The target is a WYL domain-containing protein from a marine sediment metagenome, and the sequence used here may be just one domain of it.

Target sequence: MKLYNIASSLILEVASRNDIMDGMHQRRIMELYYDDDEDPGGKGRRWIQMYCYGISKAGNDVVRVYQVGGDTKTIQPGWKLFRVDRMNNLRKLSGTFDESKPLFNPNGDKDMINIHYITQFDN

Starting binder, a 69-residue minibinder: MLDVEFINADESDKKLMREILEDFVENPKSFKATEKKGNILFVVYLGKYTFTLYKKGDRYLVIKEPEKQ

Predicted structure:
Amino acid sequence: MKLYNIASSLILEVASRNDIMDGMHQRRIMELYYDDDEDPGGKGRRWIQMYCYGISKAGNDVVRVYQVGGDTKTIQPGWKLFRVDRMNNLRKLSGTFDESKPLFNPNGDKDMINIHYITQFDN
Amino acid sequence: MLDVEFINADESDKKLMREILEDFVENPKSFKATEKKGNILFVVYLGKYTFTLYKKGDRYLVIKEPEKQ
Repeated sequence: MKLYNIASSLILEVASRNDIMDGMHQRRIMELYYDDDEDPGGKGRRWIQMYCYGISKAGNDVVRVYQVGGDTKTIQPGWKLFRVDRMNNLRKLSGTFDESKPLFNPNGDKDMINIHYITQFDN
Repeated sequence: MLDVEFINADESDKKLMREILEDFVENPKSFKATEKKGNILFVVYLGKYTFTLYKKGDRYLVIKEPEKQ
């Protein structure tokens, strides 16, 4: 095994606004590593759909997501609220979603005080 | 490319599931076992379907099924 491949796989890069907006505009299924400091058993790779991007009541940049697979100690599939500063190596997969999940709120999010973007669906 | 058999999957399903499976195989330590049922690796829930991924020796199997309920 070549050492440079191992070192390359350890680099974590926090999601940027552009990474999030690009994935949301395209309604892409996304992969990321979520760094859950409050529940170490919840740290890991996640496959998600992003629905609402904004600022939480605590002042953090956050994304309302629907997790479709990967690591979690809570429900799956299901709704989760991710802090952007804990979203690492966010990347687009080849799949998209064209219909919202039940309980999606197209007008906002009860846990956000400011909305940057809400995923748009064709009617 | 991984040796994968697909059941009921269309071409876009296959592309997506290969991407996910390849990443799992390259970085298996980042995944936790979410269900221990013989040789099941993990499950992905997309649309009205469930994709169950299995390891069978040196090969992989992906089965697409309608969601229960």

The site spans several of the target's strands and their neighboring loops. Its Trp47, Val68, Ile29 and Leu93 offer nonpolar surface, while Glu31, Arg45, Asp71 and Ser94 offer charges and hydrogen bonds. The binder meets them with its first helix, its second strand and a loop. None of these binders was made or assayed, so every structure and outcome here is a prediction. Each design is built from the best one so far, called the working design, and compared with it.

The first design combines L16Y and V44L. In the binder's helix, Leu16 rests against the target's Leu93 and Gly95, and in its strand Val44 touches target Trp47. The pair is predicted to be harmful and is dropped. Tyr16 keeps Gly95 and a backbone hydrogen bond to target Ser94 but loses Leu93, while Leu44 adds target Val68. The lost packing may matter, though neither mutation can be blamed alone.

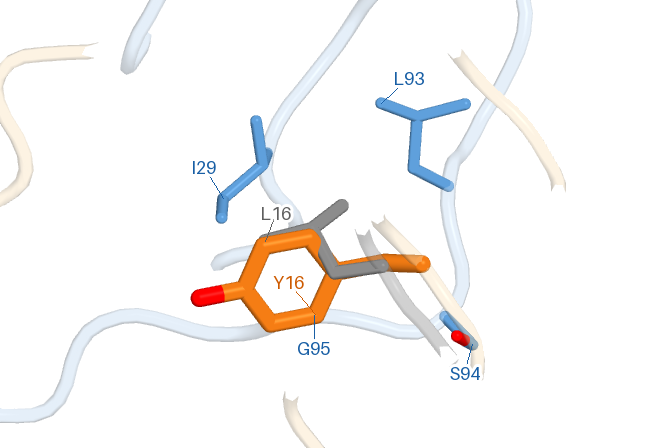
L16Y near target Leu93, Ser94 and Gly95, with the old side chain gray, the new one orange and target residues blue. Here and below, any dashes link polar atoms that lie close in one sampled model; the description keeps to bonds found in a majority of the models.

K32R changes a binder loop lysine that makes a backbone hydrogen bond to target Asp71. The predicted effect is neutral, so lysine stays. Arginine keeps the bond and leans against Asp71, but the binder's Asp23 and Asn27 lose backbone hydrogen bonds to target Arg45, perhaps offsetting the gain.

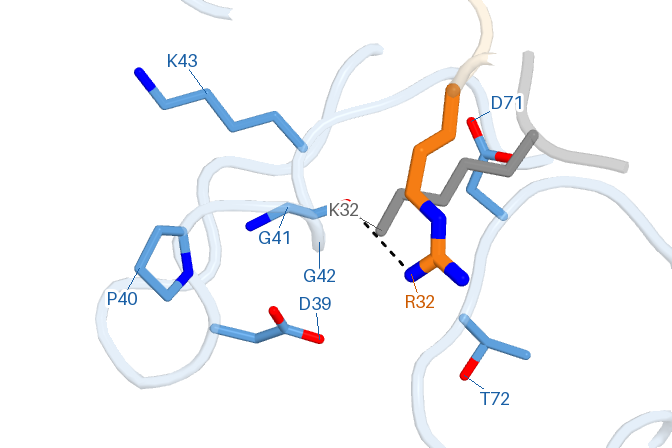
K32R with target Asp71, Thr72 and the stretch from Asp39 to Lys43.

F42Y and V44A alter two binder strand residues that both lie against target Trp47. Together they have a negative predicted effect and are discarded. The model cannot place this binder reliably, leaving no new contacts to read. Adding a hydroxyl, shrinking the valine, or both may spoil the nonpolar cover over the tryptophan.

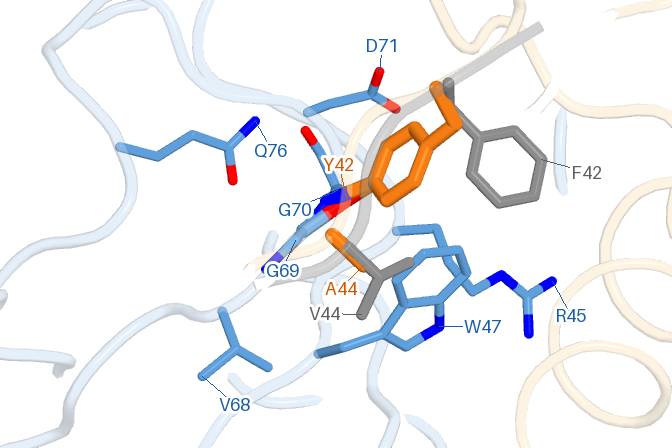
F42Y and V44A with target residues including Arg45, Trp47 and Val68.

Y45V replaces a binder strand tyrosine that lies against target Gln76 and Pro77 and pairs its backbone with that of target Val68. The mutation is predicted to be harmful, and tyrosine stays. Valine preserves the backbone bond and the Pro77 contact but loses Gln76, suggesting that the broad ring covers this target loop better.

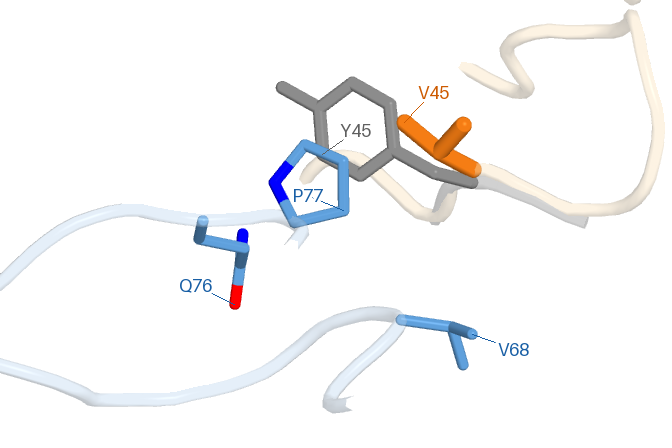
Y45V beside target Val68, Gln76 and Pro77.

F42I puts a branched aliphatic side chain where the binder's Phe42 meets target Trp47. It is predicted to be harmless, with no gain, and is not adopted. Isoleucine still touches the tryptophan, so nonpolar contact seems sufficient here even without a ring.

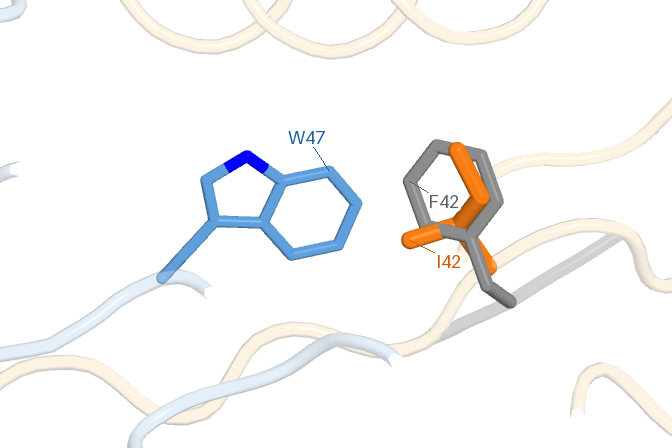
F42I beside target Trp47.

The next design pairs F31M with Y45L. The binder's loop residue Phe31 touches target Arg45 and Trp47, and its Tyr45 touches target Gln76 and Pro77. The predicted effect is negative, so the starting sequence remains the working design. On the target, Met31 contacts Trp47, Gly70 and Asp71, while Leu45 keeps its backbone bond but trades Gln76 and Pro77 for Val68. That retreat from the loop resembles Y45V, although this pair cannot establish the cause.

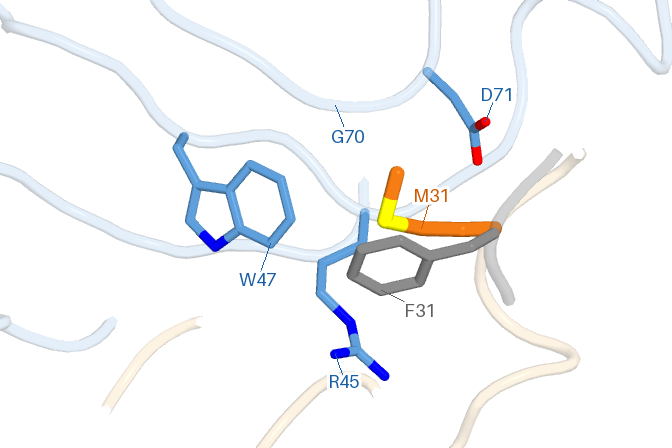
F31M among target Arg45, Trp47, Gly70 and Asp71.

F24V shrinks a binder helix residue that only grazes target Arg45. It is predicted to be helpful and enters the working design. Val24 settles against target Trp47. In the binder's loop, Ser30 gains a backbone hydrogen bond with target Arg45, and Phe31 reaches target Gly70 and Asp71. Removing a bulky, little-used ring may let helix and loop seat more comfortably.

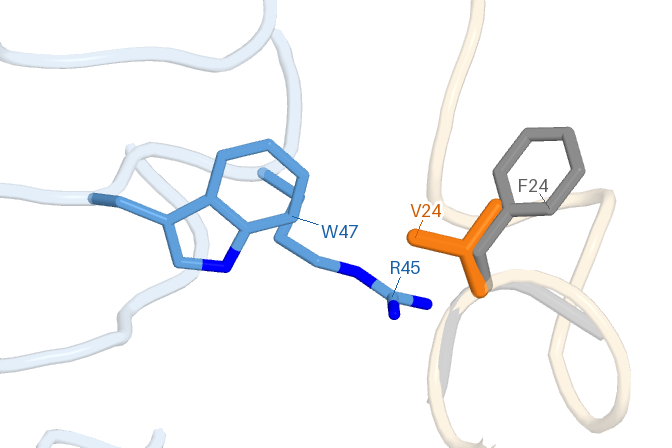
F24V beside target Arg45 and Trp47.

E19Y changes a binder helix glutamate that now forms a salt bridge with target Arg91, touches Leu93, and hydrogen-bonds to both the backbone and side chain of Ser94. The predicted effect is strongly negative, and glutamate stays. No dependable pose emerges. Tyrosine has no negative charge and probably cannot reproduce the several bonds that a compact carboxylate makes at once.

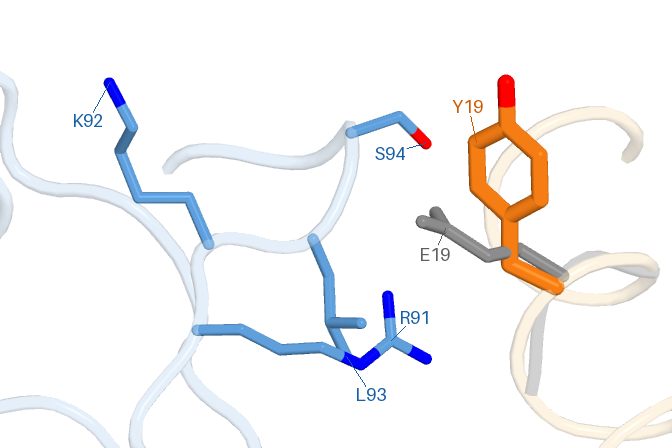
E19Y laid onto the earlier design's pose, with target Arg91, Lys92, Leu93 and Ser94.

Y45L now appears alone, replacing the binder ring that rests on target Gln76 and Pro77. It is predicted to be very harmful and is rejected. The binder's placement becomes too uncertain to interpret. Taken with Y45V, this suggests that hydrophobicity is not enough at position 45, and that tyrosine's flat shape, reach or hydroxyl matters.

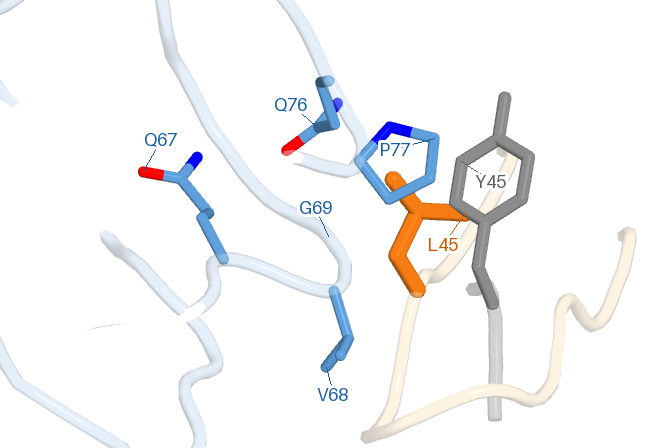
Y45L superimposed on the earlier design's pose, near target Val68, Gln76 and Pro77.

K32T returns to the binder lysine with a backbone hydrogen bond to target Asp71. The prediction is essentially unchanged, and the mutation is left out. Threonine retains that bond and adds another to Asp71. An extra hydrogen bond often buys little, because both partners must give up bonds to water to form it.

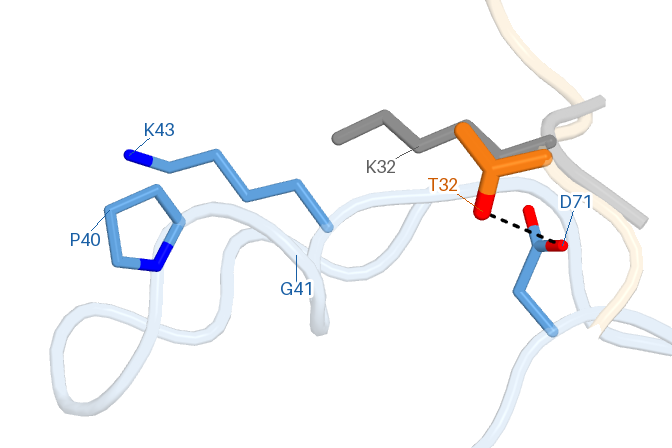
K32T with target Pro40, Gly41, Lys43 and Asp71.

V43F enlarges a binder strand residue that only brushes target Val68 and Gly69. Its predicted effect is strongly negative, so valine stays. Phenylalanine engages those residues no better, and the binder shifts on the target. The direct contacts do not explain the loss, but the ring may disturb how the binder's own strand sits.

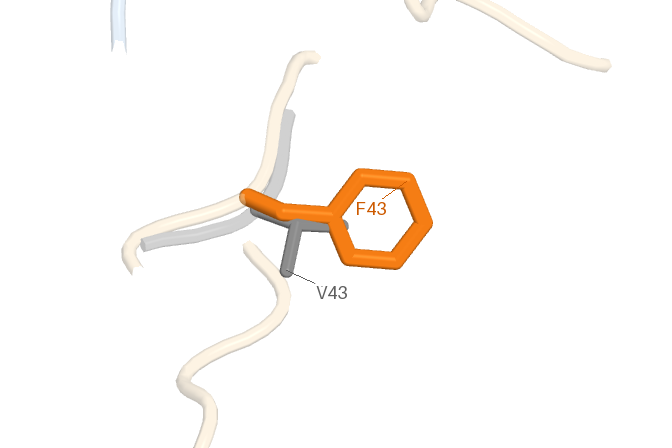
V43F, with no target residue near enough to be drawn.

F31E and Y45R introduce charges at two binder positions. Phe31 currently touches target Trp47, Gly70 and Asp71, and Tyr45 still meets target Gln76 and Pro77. The combination is predicted to be very harmful and is dropped. It yields no trustworthy pose. Losing two rings and putting a carboxylate near Asp71 are plausible costs, but their shares cannot be separated.

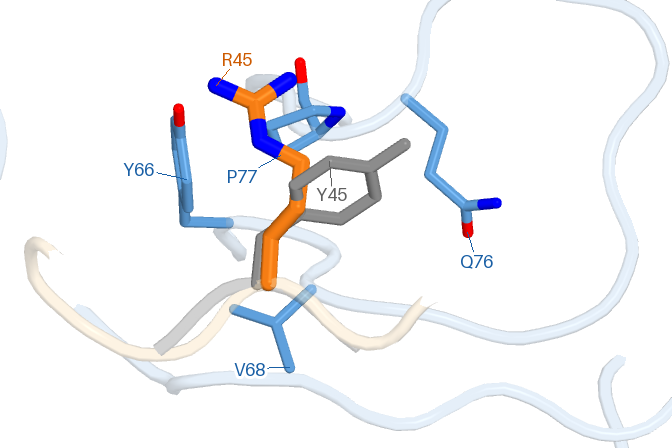
Y45R laid onto the earlier design's pose, with target Tyr66, Val68, Gln76 and Pro77.

L46F swaps the binder strand leucine that nestles against target Ile29 and Val68. The predicted effect is strongly negative, and leucine is retained. Phenylalanine keeps only Ile29, the binder moves, and its Glu19 loses the salt bridge to target Arg91. The rigid ring probably fits this spot poorly and displaces its surroundings.

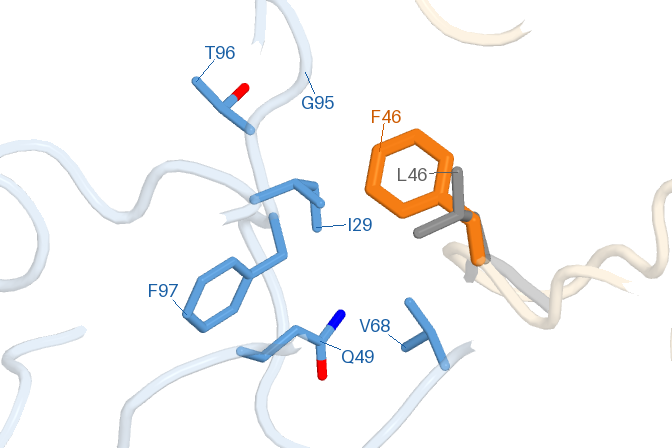
L46F among target residues including Ile29, Gln49, Val68 and Phe97.

I20M changes the binder helix residue that touches both Trp47 and Leu93 of the target. The predicted effect is positive, and it joins F24V in the working design. Methionine keeps both partners, and its flexible, unbranched chain may fit them better. Elsewhere, binder Glu19 gains packing against target Ser94 but loses its salt bridge to Arg91, and binder Phe31 leaves target Gly70 and Asp71. That salt bridge therefore seems dispensable.

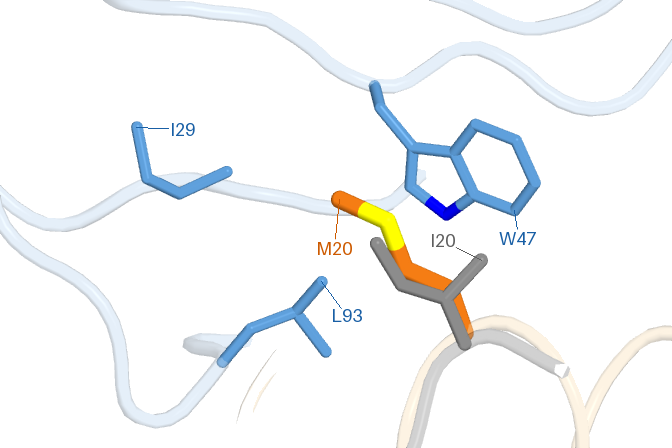
I20M with target Ile29, Trp47 and Leu93.

A33R lengthens a binder loop alanine that has a backbone hydrogen bond to target Asp71. It is predicted to be harmless but no improvement, so alanine stays. Arginine loses the bond and hardly meets Asp71, a reminder that nearby opposite charges need not pair.

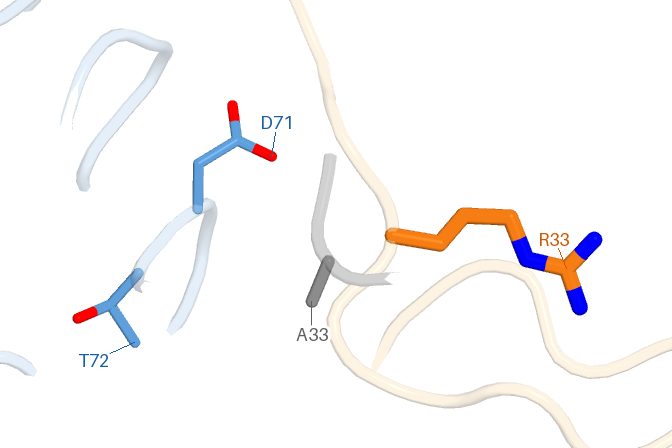
A33R beside target Asp71 and Thr72.

F31M and K32P change adjacent residues of the binder's loop. At this point Phe31 rests on target Gly44, and Lys32 has its backbone hydrogen bond to target Asp71. The pair is predicted to be helpful, and both are carried forward. Met31 only skims target Arg45 and Asp71, and Pro32 has no consistent partner, so contacts do not explain the gain. Proline might steady the loop by restricting its backbone, but neither mutation has been tried alone.

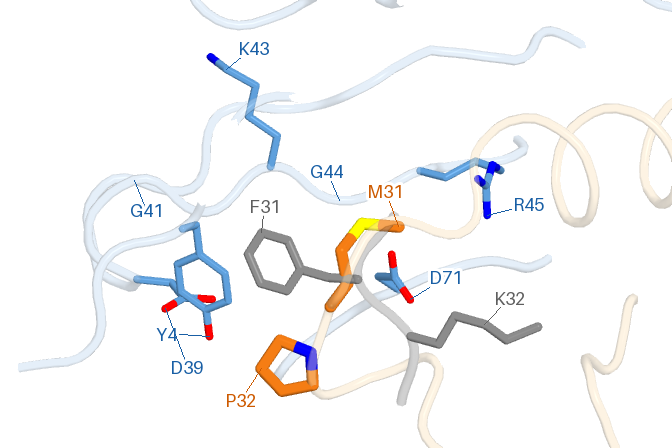
F31M and K32P near target residues including Gly44, Arg45 and Asp71.

N27R alters a binder loop residue with a backbone hydrogen bond to target Arg45. The predicted effect is neutral, and asparagine stays. Arginine preserves the bond and reaches target Leu10, a contact that apparently adds little.

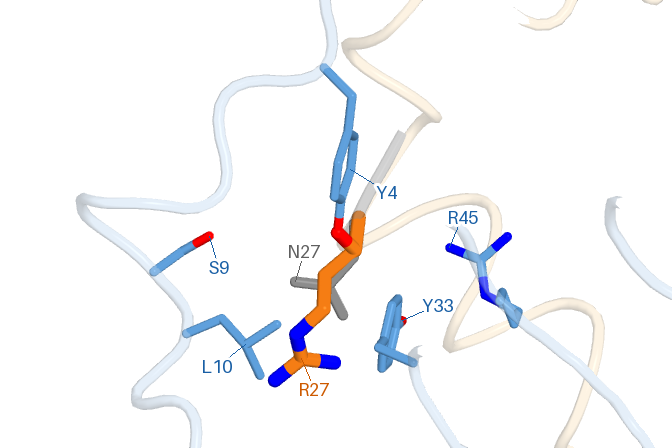
N27R with target Tyr4, Ser9, Leu10, Tyr33 and Arg45.

D23S removes a charge from the binder's helix. Asp23 forms a salt bridge with target Arg45 and a hydrogen bond with Tyr33, but also presses against the target's like-charged Glu31. The mutation is predicted to be harmless, without benefit, and is not kept. Serine hydrogen-bonds to both Glu31 and Arg45, so relief from repulsion may balance the lost salt bridge.

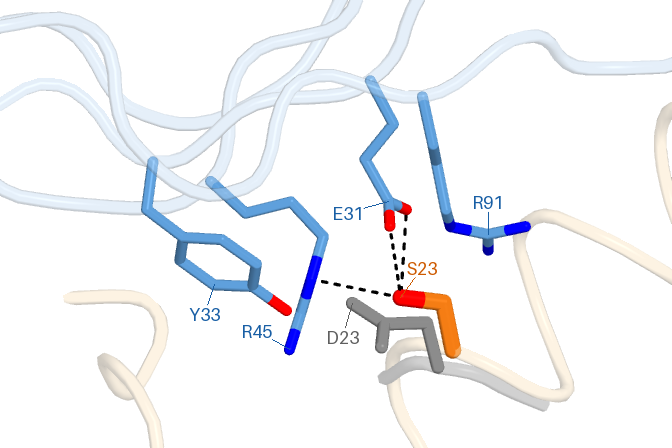
D23S among target Glu31, Tyr33, Arg45 and Arg91.

The best design overall carries I20M, F24V, F31M and K32P. It is predicted to be far better than the start, and its interface is modelled with confidence.

Final sequence: MLDVEFINADESDKKLMREMLEDVVENPKSMPATEKKGNILFVVYLGKYTFTLYKKGDRYLVIKEPEKQ

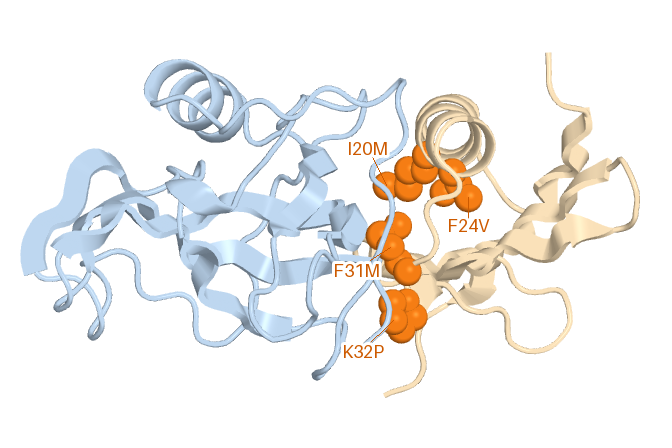
The whole final complex, with the target pale blue, the binder pale orange and the side chains that differ from the start as orange spheres.

For this target, the predictions favor a binder that surrounds Trp47 with well-fitted nonpolar side chains: Met20 and Val24 from the helix, and Phe42 and Val44 from the strand, with isoleucine acceptable at 42. They favor binder Tyr45, paired by its backbone to target Val68 and lying against Gln76 and Pro77, and binder Leu46 against target Ile29 and Val68. Around target Leu93 and Ser94, they support keeping the binder's Leu16 and its hydrogen-bonding Glu19.

Binder positions 23, 27, 32 and 33 tolerate the polar replacements tried without predicted gain, while Met31 and Pro32 are favored as a pair despite little direct contact. The predictions argue against aromatic rings at binder positions 19, 24, 43 and 46, and against exchanging Tyr45 for an aliphatic residue. Throughout, they seem to reward side chains that fit more than those that simply add contacts.